# Designing a Minibinder Against the Ribonuclease VapC

## The target and its site

Our target is the ribonuclease VapC from Chloroflexota, a member of the family of toxins found in bacterial toxin–antitoxin systems. The binder is a small protein of 68 residues. Both chains are numbered from one end to the other.

Target sequence: MNELACVDTNVFIRLFTNDDPAQTAVAHALFLEGQKGTLSFVINDLIFAEIAWVLRKPYNLSPDAIRKHLLAITNMPFIEIRAADLTVQLTDALDLHVTKNIEFTDAYIASWMLEHGISIIYTFNSKHFSRVEGIDVRIPGK

Starting binder, our first baseline: SREERKEELRKLLKALQQFPSPDPSEFKFGDNLEEAVDMTLEEVEKRGLEKPEDIILVVQEVAKEINQ

Folding the sequences together gives this model.
Amino acid sequence: MNELACVDTNVFIRLFTNDDPAQTAVAHALFLEGQKGTLSFVINDLIFAEIAWVLRKPYNLSPDAIRKHLLAITNMPFIEIRAADLTVQLTDALDLHVTKNIEFTDAYIASWMLEHGISIIYTFNSKHFSRVEGIDVRIPGK
Amino acid sequence: SREERKEELRKLLKALQQFPSPDPSEFKFGDNLEEAVDMTLEEVEKRGLEKPEDIILVVQEVAKEINQ
């Protein structure tokens, strides 16, 4: 049984931008485990959209370059992209946002994970996800 | 054995070359695959590297050198 884990936006950003070559190499190593079939990954459409936004605003990539990056993700058979159930997920996300002082997008992702029985997330920024009970935060390479 | 380590590196470089990437030249070795394997093995042995991420960093350096 392959371990199923969510992958946070910043892992993809490190993979694509090479701003931190050590983290880029660690992201590659993580995804190579998926390519080998020892791990399976899942993201939702919010993470997918956030990747596009980060590539556009901070990194100033053209729409065509963003398309190439997002298509690369869709070509990774070890990553499943799922739609979010907005109604139930939003209520829980707002509760986490308020009660745990977590950025809304992270609270949204955490709420979605719990609703779908996904307990593991890979992220380089563990701060907010670590505040959520039931989530096993893993820093790639650690 | 050294031949086993070399075969493992060859598999790694092939996997990186086949990895879906928006920039396919990042790990493109072409006809230079065996040269890249030899260069990587030499540097890995010299630096005493064991962690996959450290080895992948060397592979990135080798790819840049070969593609210049």
């Amino acid at each position: 049984m392959n371990e199923l884990a969510c992958v946070d936006t910043n892992v993809f950003i490190r993979l694509f931008t090479n701003d931190d070559p050590a983290q880029t190499a660690v992201a590659h190593a993580l995804f190579l485990e998926g390519q080998k079939g020892t791990l399976s990954f899942v993201i939702n459409d919010l993470i997918f959209a956030e990747i596009a936004w980060v590539l556009r605003k901070p990194y100033n990539l053209s729409p065509d370059a963003i398309r190439k990056h997002l298509l690369a993700i869709t070509n990774m058979p070890f990553i499943e992209i799922r739609a979010a159930d907005l109604t139930v997920q939003l209520t829980d996300a707002l509760d986490l946002h308020v009660t745990k002082n977590i950025e809304f997008t992270d609270a949204y992702i955490a709420s979605w994970m719990l609703e779908h029985g996904i307990s593991i997330i890979y992220t380089f920024n563990s701060k907010h996800f670590s505040r959520v009970e039931g989530i096993d935060v893993r820093i790639p390479g650690k | 054995s050294r031949e086993e380590r070399k075969e493992e590196l060859r598999k790694l470089l092939k996997a990186l070359q086949q990895f879906p990437s928006p920039d396919p030249s990042e790990f493109k070795f072409g006809d230079n695959l065996e040269e890249a394997v030899d260069m990587t093995l030499e540097e890995v042995e010299k630096r005493g590297l064991e962690k996959p991420e450290d080895i992948i960093l060397v592979v990135q350096e080798v790819a840049k050198e070969i593609n210049q």

Every structure and every outcome you will hear about was computed, and nothing was measured at the bench.

The site is a mostly helical patch of the target. One side runs from Phe16 to Gln35 and includes Pro21, Ala25, His28, Phe31 and Leu32. The other runs from Lys68 to Phe78. Much of it is greasy, with a few polar groups, such as His28 and Gln35, mixed in.

The starting binder met this patch with three elements. Ala15 and Leu16 came from its first helix, and Phe19, Pro20, Pro22, Glu26 and Phe27 from the loop that follows. Glu53, Ile56 and Leu57 came from its third helix. Each variant below was built on the baseline of the moment, and I will say whenever that baseline changed.

## The loop beside His28

The first variant carried Glu26Gln. In the baseline, the binder's Glu26 sat in the loop and hydrogen-bonded to the target's His28. The mutation was predicted to leave binding about where it was, so the baseline stayed. Gln26 only grazed His28. The lost hydrogen bond therefore seems to have been worth little in the model.

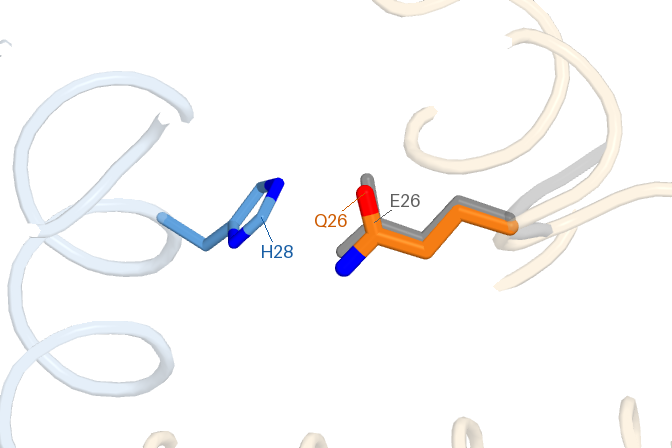
Glu26Gln beside the target's His28, with the old side chain in gray, the new one in orange and the target residue in blue. Throughout, dashed lines are the polar contacts of just the one model drawn; the text follows the consensus of the predictions, so the two can differ.

Next came Ser21Gln, also in the loop. Ser21 made only light contact with the target's Ala72. This variant scored level with the baseline, which was kept. Gln21 lightly touched His28 as well as Ala72. A longer polar side chain brought reach but no firm contact, which probably explains the flat result.

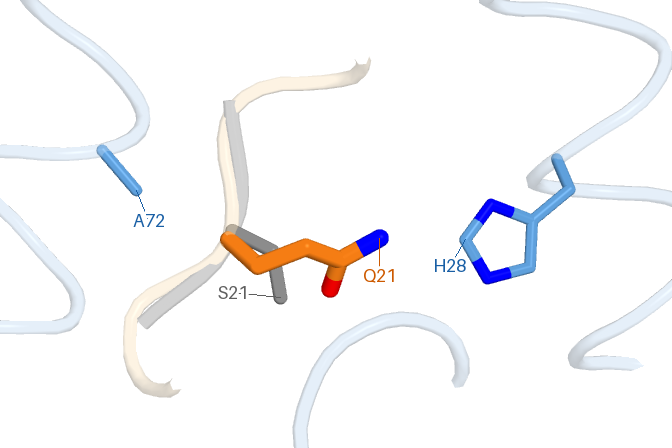
Ser21Gln near the target's His28 and Ala72.

The next variant combined two mutations, Glu26Leu and Glu53Leu. Glu26 held its hydrogen bond to His28, while Glu53, on the third helix, lay against Ala25 and Val26. The pair was predicted to destabilize the complex severely, and the baseline stood. The model gave no trustworthy placement for the variant, so its contacts cannot explain the drop. Nor can we say which of the two leucines was responsible.

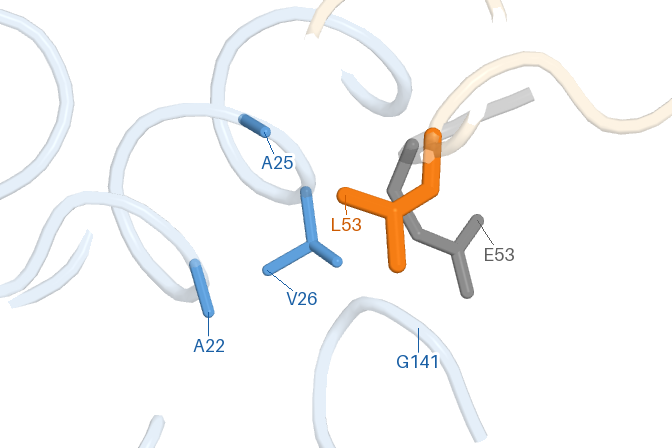
Glu53Leu, with the target's Ala22, Ala25, Val26 and Gly141.

## The third helix

Leu57Phe moved us along the third helix. Leu57 rested against the target's Pro21 and Ala25. The variant scored about the same as the baseline, and no change was carried forward. Phe57 still lay against Pro21 but lost its firm contact with Ala25. Both side chains are hydrophobic, which may be why the swap was tolerated.

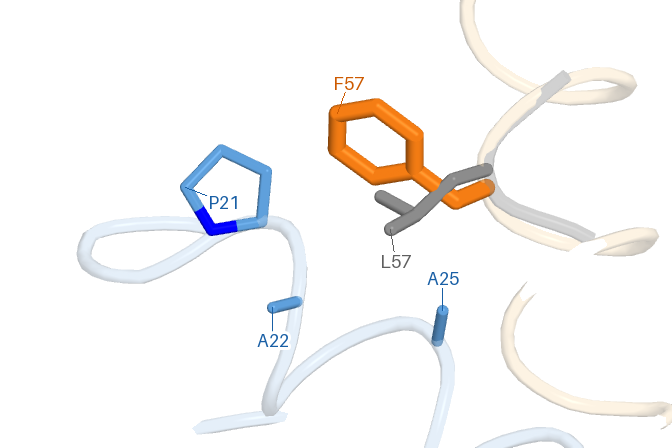
Leu57Phe with the target's Pro21, Ala22 and Ala25.

One turn further on, the next variant carried Gln60Met. Gln60 made only glancing contact with Asn18, Thr24 and His28. The mutation was predicted to improve binding by a large margin, and this variant became the new baseline. Met60 settled against Pro21, Thr24 and Ala25, although Glu53 lost its contact with Ala25. The likely reason is that an uncharged, greasy side chain suits this surface better than a polar amide.

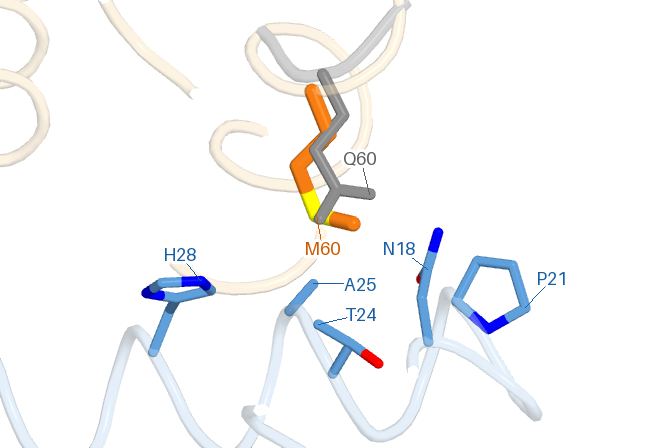
Gln60Met with the target's Asn18, Pro21, Thr24, Ala25 and His28.

## The loop between the first two helices

Pro20Ile returned us to the loop. Pro20 lay against the target's Asn75 and Met76. Here the prediction was a heavy loss of binding, and the baseline held. Ile20 kept only a light touch on Ala72. Elsewhere, Ala15 lost its backbone hydrogen bond to Gln35, and Phe19 let go of Leu15 and His28. Isoleucine is hydrophobic too, so greasiness alone was evidently not enough. Proline's rigid ring may matter here.

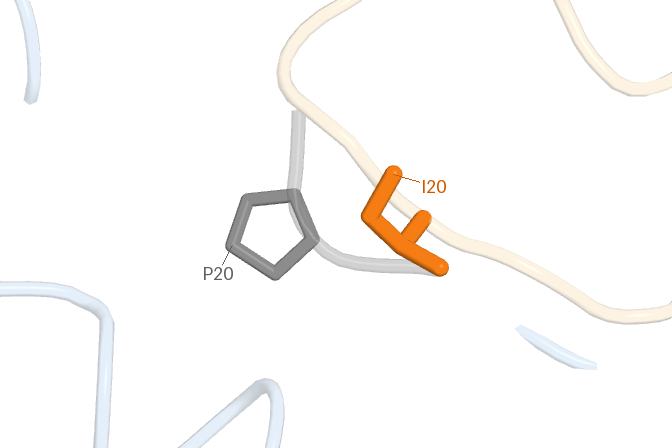
Pro20Ile, with the old binder laid onto the new pose and no target residue close enough to be drawn.

The following variant carried Phe27Leu. Phe27, near the end of the loop, rested against His28. The mutation was predicted to impair binding, a plain loss, and the baseline remained. Leu27 still lay against His28, so the contact list hardly separates the two. My inference is that the smaller, non-aromatic leucine makes a poorer partner for the histidine ring.

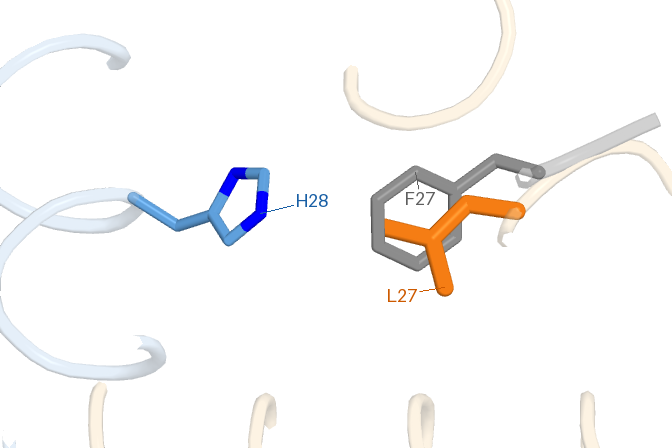
Phe27Leu beside the target's His28.

Then came another pair, Phe19Leu with Glu26Leu. Phe19 reached Leu15, His28, Phe31, Met76 and Phe78. Glu26 no longer had a steady contact with the target in this baseline. Together the mutations were predicted to stabilize the complex, a clear gain, and the pair was carried into the new baseline. Leu19 lay against Phe31, Gln35 and Phe78, and its backbone hydrogen-bonded to Gln35. Leu26 only brushed Asn18, Thr24 and His28, while Pro20 gained Ala72. The smaller Leu19 may have let the loop sit closer, but the two mutations were never separated, so neither can take the credit.

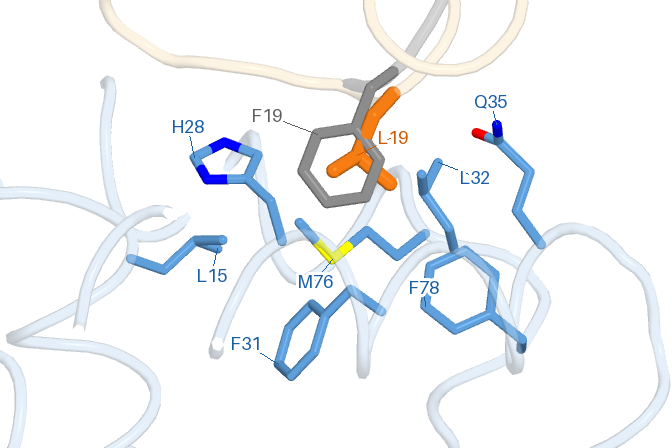
Phe19Leu with the target's Leu15, His28, Phe31, Leu32, Gln35, Met76 and Phe78.

Phe27Leu was then placed on this new baseline, where Phe27 still rested against His28. The variant scored plainly below the baseline, which was left as it was. Leu27 kept its contact with His28, and Met60 lost its hold on Pro21. The same reading applies: the loss of size and aromaticity probably counted, even with a changed loop around it.

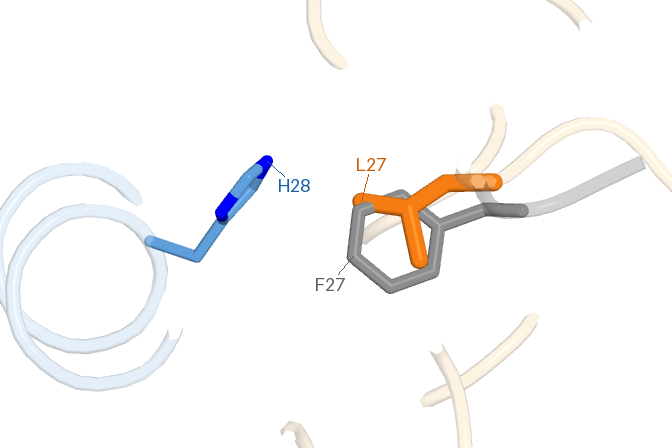
Phe27Leu beside the target's His28, on the later baseline.

The next variant joined Pro20Ala in the loop to Glu53Asp on the third helix. Pro20 now touched Ala72, Asn75 and Met76, and Glu53 lay against Val26. The combination was predicted to weaken binding, and it was not carried forward. Ala20 held only Ala72, whereas Asp53 touched both Ala25 and Val26. Leu19 also traded Phe78 for His28. Alanine's small side chain could account for the contacts lost at position 20, but the pair leaves each mutation's share unknown.

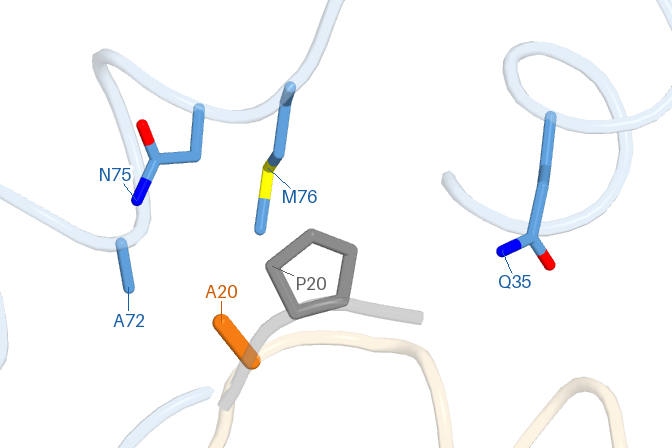
Pro20Ala with the target's Gln35, Ala72, Asn75 and Met76.

## The second helix and the first

Ala36Gly took us to the second helix, away from the target. Ala36 had no steady contact with it. The variant was predicted to bind better than the baseline, by a clear margin, and took its place. Gly36 had no steady contact with the target either, so the interface does not explain the gain. An effect within the binder itself is possible, but nothing here shows one.

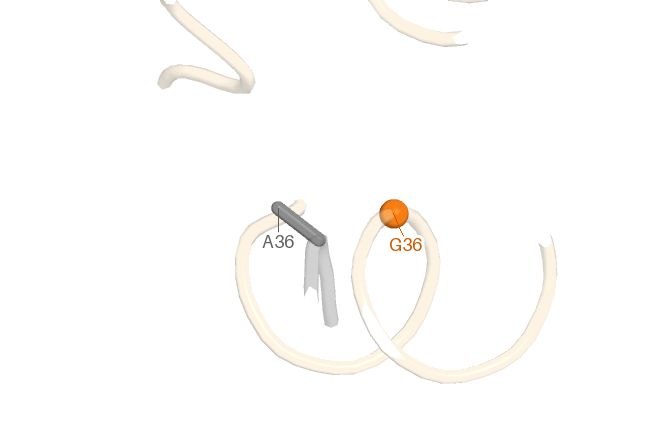
Ala36Gly, with no target residue close enough to be drawn.

On the first helix, the next variant carried Ala15Phe. Ala15 contributed a backbone hydrogen bond to the target's Gln35. The result was a steep predicted loss, and the baseline stayed put. Phe15 did gain contact with Phe31, Leu32 and Gln35, but the backbone hydrogen bond was gone. Leu16 came away from Leu32, and Leu19 from both Phe31 and Leu32. The bulky ring probably crowded out neighbors that were already well placed.

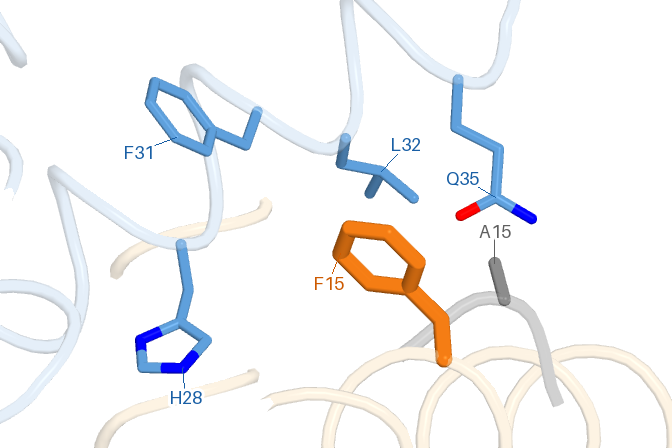
Ala15Phe with the target's His28, Phe31, Leu32 and Gln35.

Another double variant followed, Leu16Ala with Pro22Phe. Leu16 lay against His28 and Leu32, while Pro22, in the loop, lay against Phe16, Lys68 and His69. The pair was predicted to impair binding, and the baseline was retained. Ala16 only skimmed its old partners. Phe22 spread over Phe16, Thr17, Leu55, Tyr59, Leu61 and His69, with a backbone-to-backbone hydrogen bond to Phe16. Leu19 lost Leu32 and Phe78, and Pro20 lost Asn75. Alanine's smaller size plausibly cost contact, but the blame cannot be divided between the two mutations.

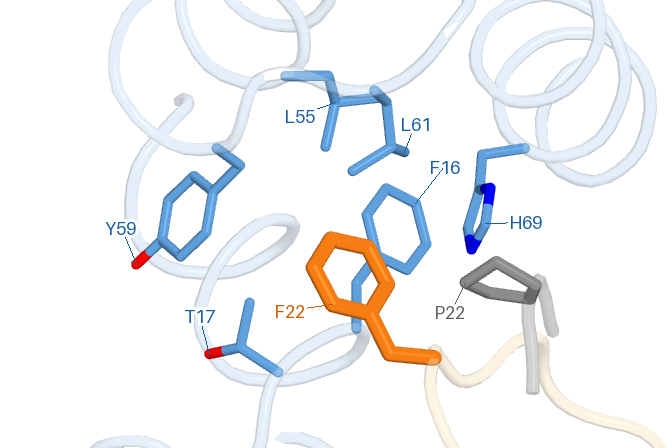
Pro22Phe, with the old binder laid onto the new pose and the target's Phe16, Thr17, Leu55, Tyr59, Leu61 and His69.

## Across the patch: helix, loop and helix

Met60Glu revisited the third helix. Met60 rested against Pro21, Thr24 and Ala25. The mutation was predicted to destabilize the complex badly, so Met60 stayed in the baseline. Glu60 merely grazed Asn18. Leu16 also lost His28, and Leu57 lost Ala22. A charged side chain is probably a poor match for this largely greasy spot.

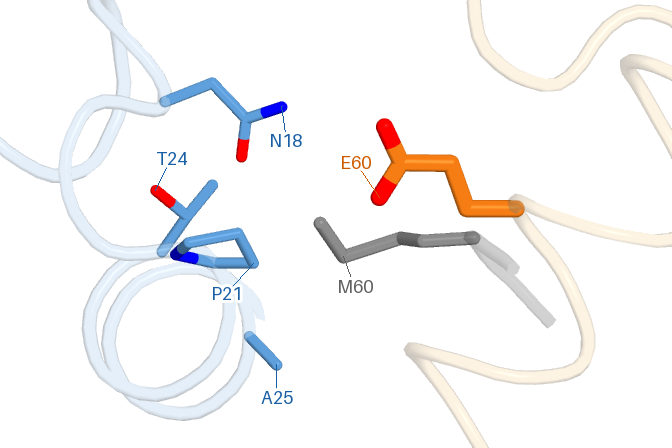
Met60Glu with the target's Asn18, Pro21, Thr24 and Ala25.

Pro20Ile then appeared on the current baseline, in which Pro20 touched Ala72, Asn75 and Met76. It scored far below that baseline, which did not change. Ile20 had only a faint contact with Met76, and Pro22 exchanged Lys68 for Ala72. As before, a hydrophobic side chain without proline's rigid ring seems not to have filled the role.

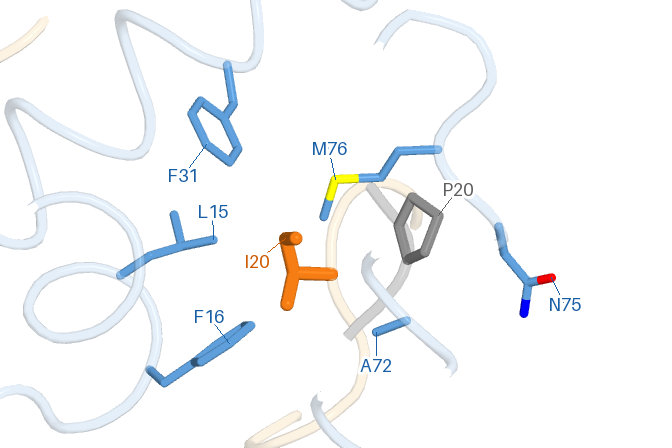
Pro20Ile with the target's Leu15, Phe16, Phe31, Ala72, Asn75 and Met76.

The next pair was Leu16Ala with Glu53Lys. Leu16 lay against His28 and Leu32, and Glu53 against Val26. The two together were predicted to cost a great deal of binding, and the baseline was kept. The model could not place this variant reliably, so its contacts offer no explanation. Glu53Lys reverses a charge and Leu16Ala removes bulk, but their effects were not separated.

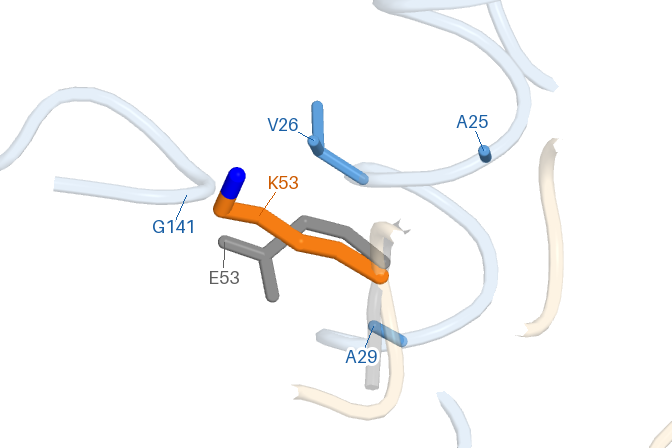
Glu53Lys with the target's Ala25, Val26, Ala29 and Gly141.

Leu16Ile tested the same first-helix position alone. Leu16 again touched His28 and Leu32. This variant was predicted to bind less well, a plain loss, and the baseline stood. Ile16 kept Leu32 but lost His28. The two residues are equally large and both hydrophobic, so the difference probably lies in the shape of the side chain.

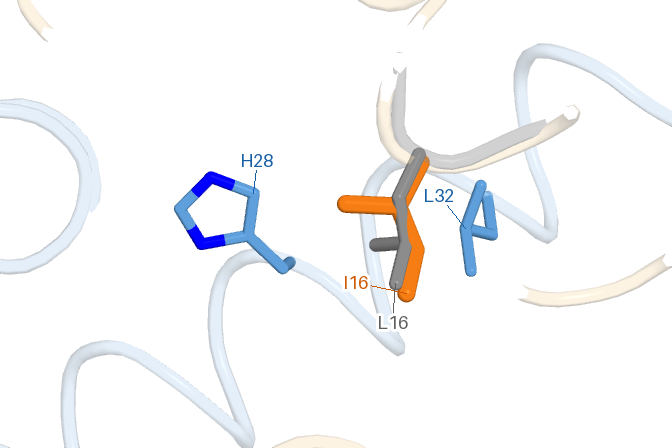
Leu16Ile with the target's His28 and Leu32.

## What this target wants from a binder

The best design overall was therefore the baseline carrying Gln60Met, Phe19Leu, Glu26Leu and Ala36Gly. It was predicted to bind far better than the starting binder.

Final binder sequence: SREERKEELRKLLKALQQLPSPDPSLFKFGDNLEEGVDMTLEEVEKRGLEKPEDIILVVMEVAKEINQ

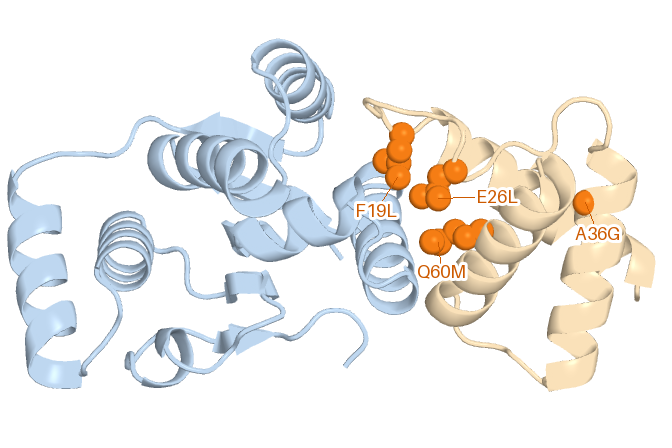
The whole final complex, with the target in pale blue, the binder in pale orange and the side chains that differ from the start as orange spheres.

What did the predictions favor? On the third helix, they favored a greasy side chain at position 60, facing Pro21, Thr24 and Ala25. Methionine outscored glutamine and, later, glutamate, so polar or charged groups are best avoided there. Position 57 accepted either leucine or phenylalanine.

In the loop, they favored proline at position 20, against Ala72, Asn75 and Met76. Isoleucine failed there on two baselines, while alanine was tried only in a pair. They favored phenylalanine at position 27, against His28, over leucine. Position 21 tolerated a polar swap.

On the first helix, they favored leucine at position 16, reaching both His28 and Leu32, and a small residue at position 15, where the backbone can bond to Gln35.

Some lessons stay open. Leucines at 19 and 26 helped as a pair. Glu53 and Pro22 were changed only alongside other mutations, so keeping them is cautious advice. The gain from glycine at position 36 remains unexplained by any contact with the target.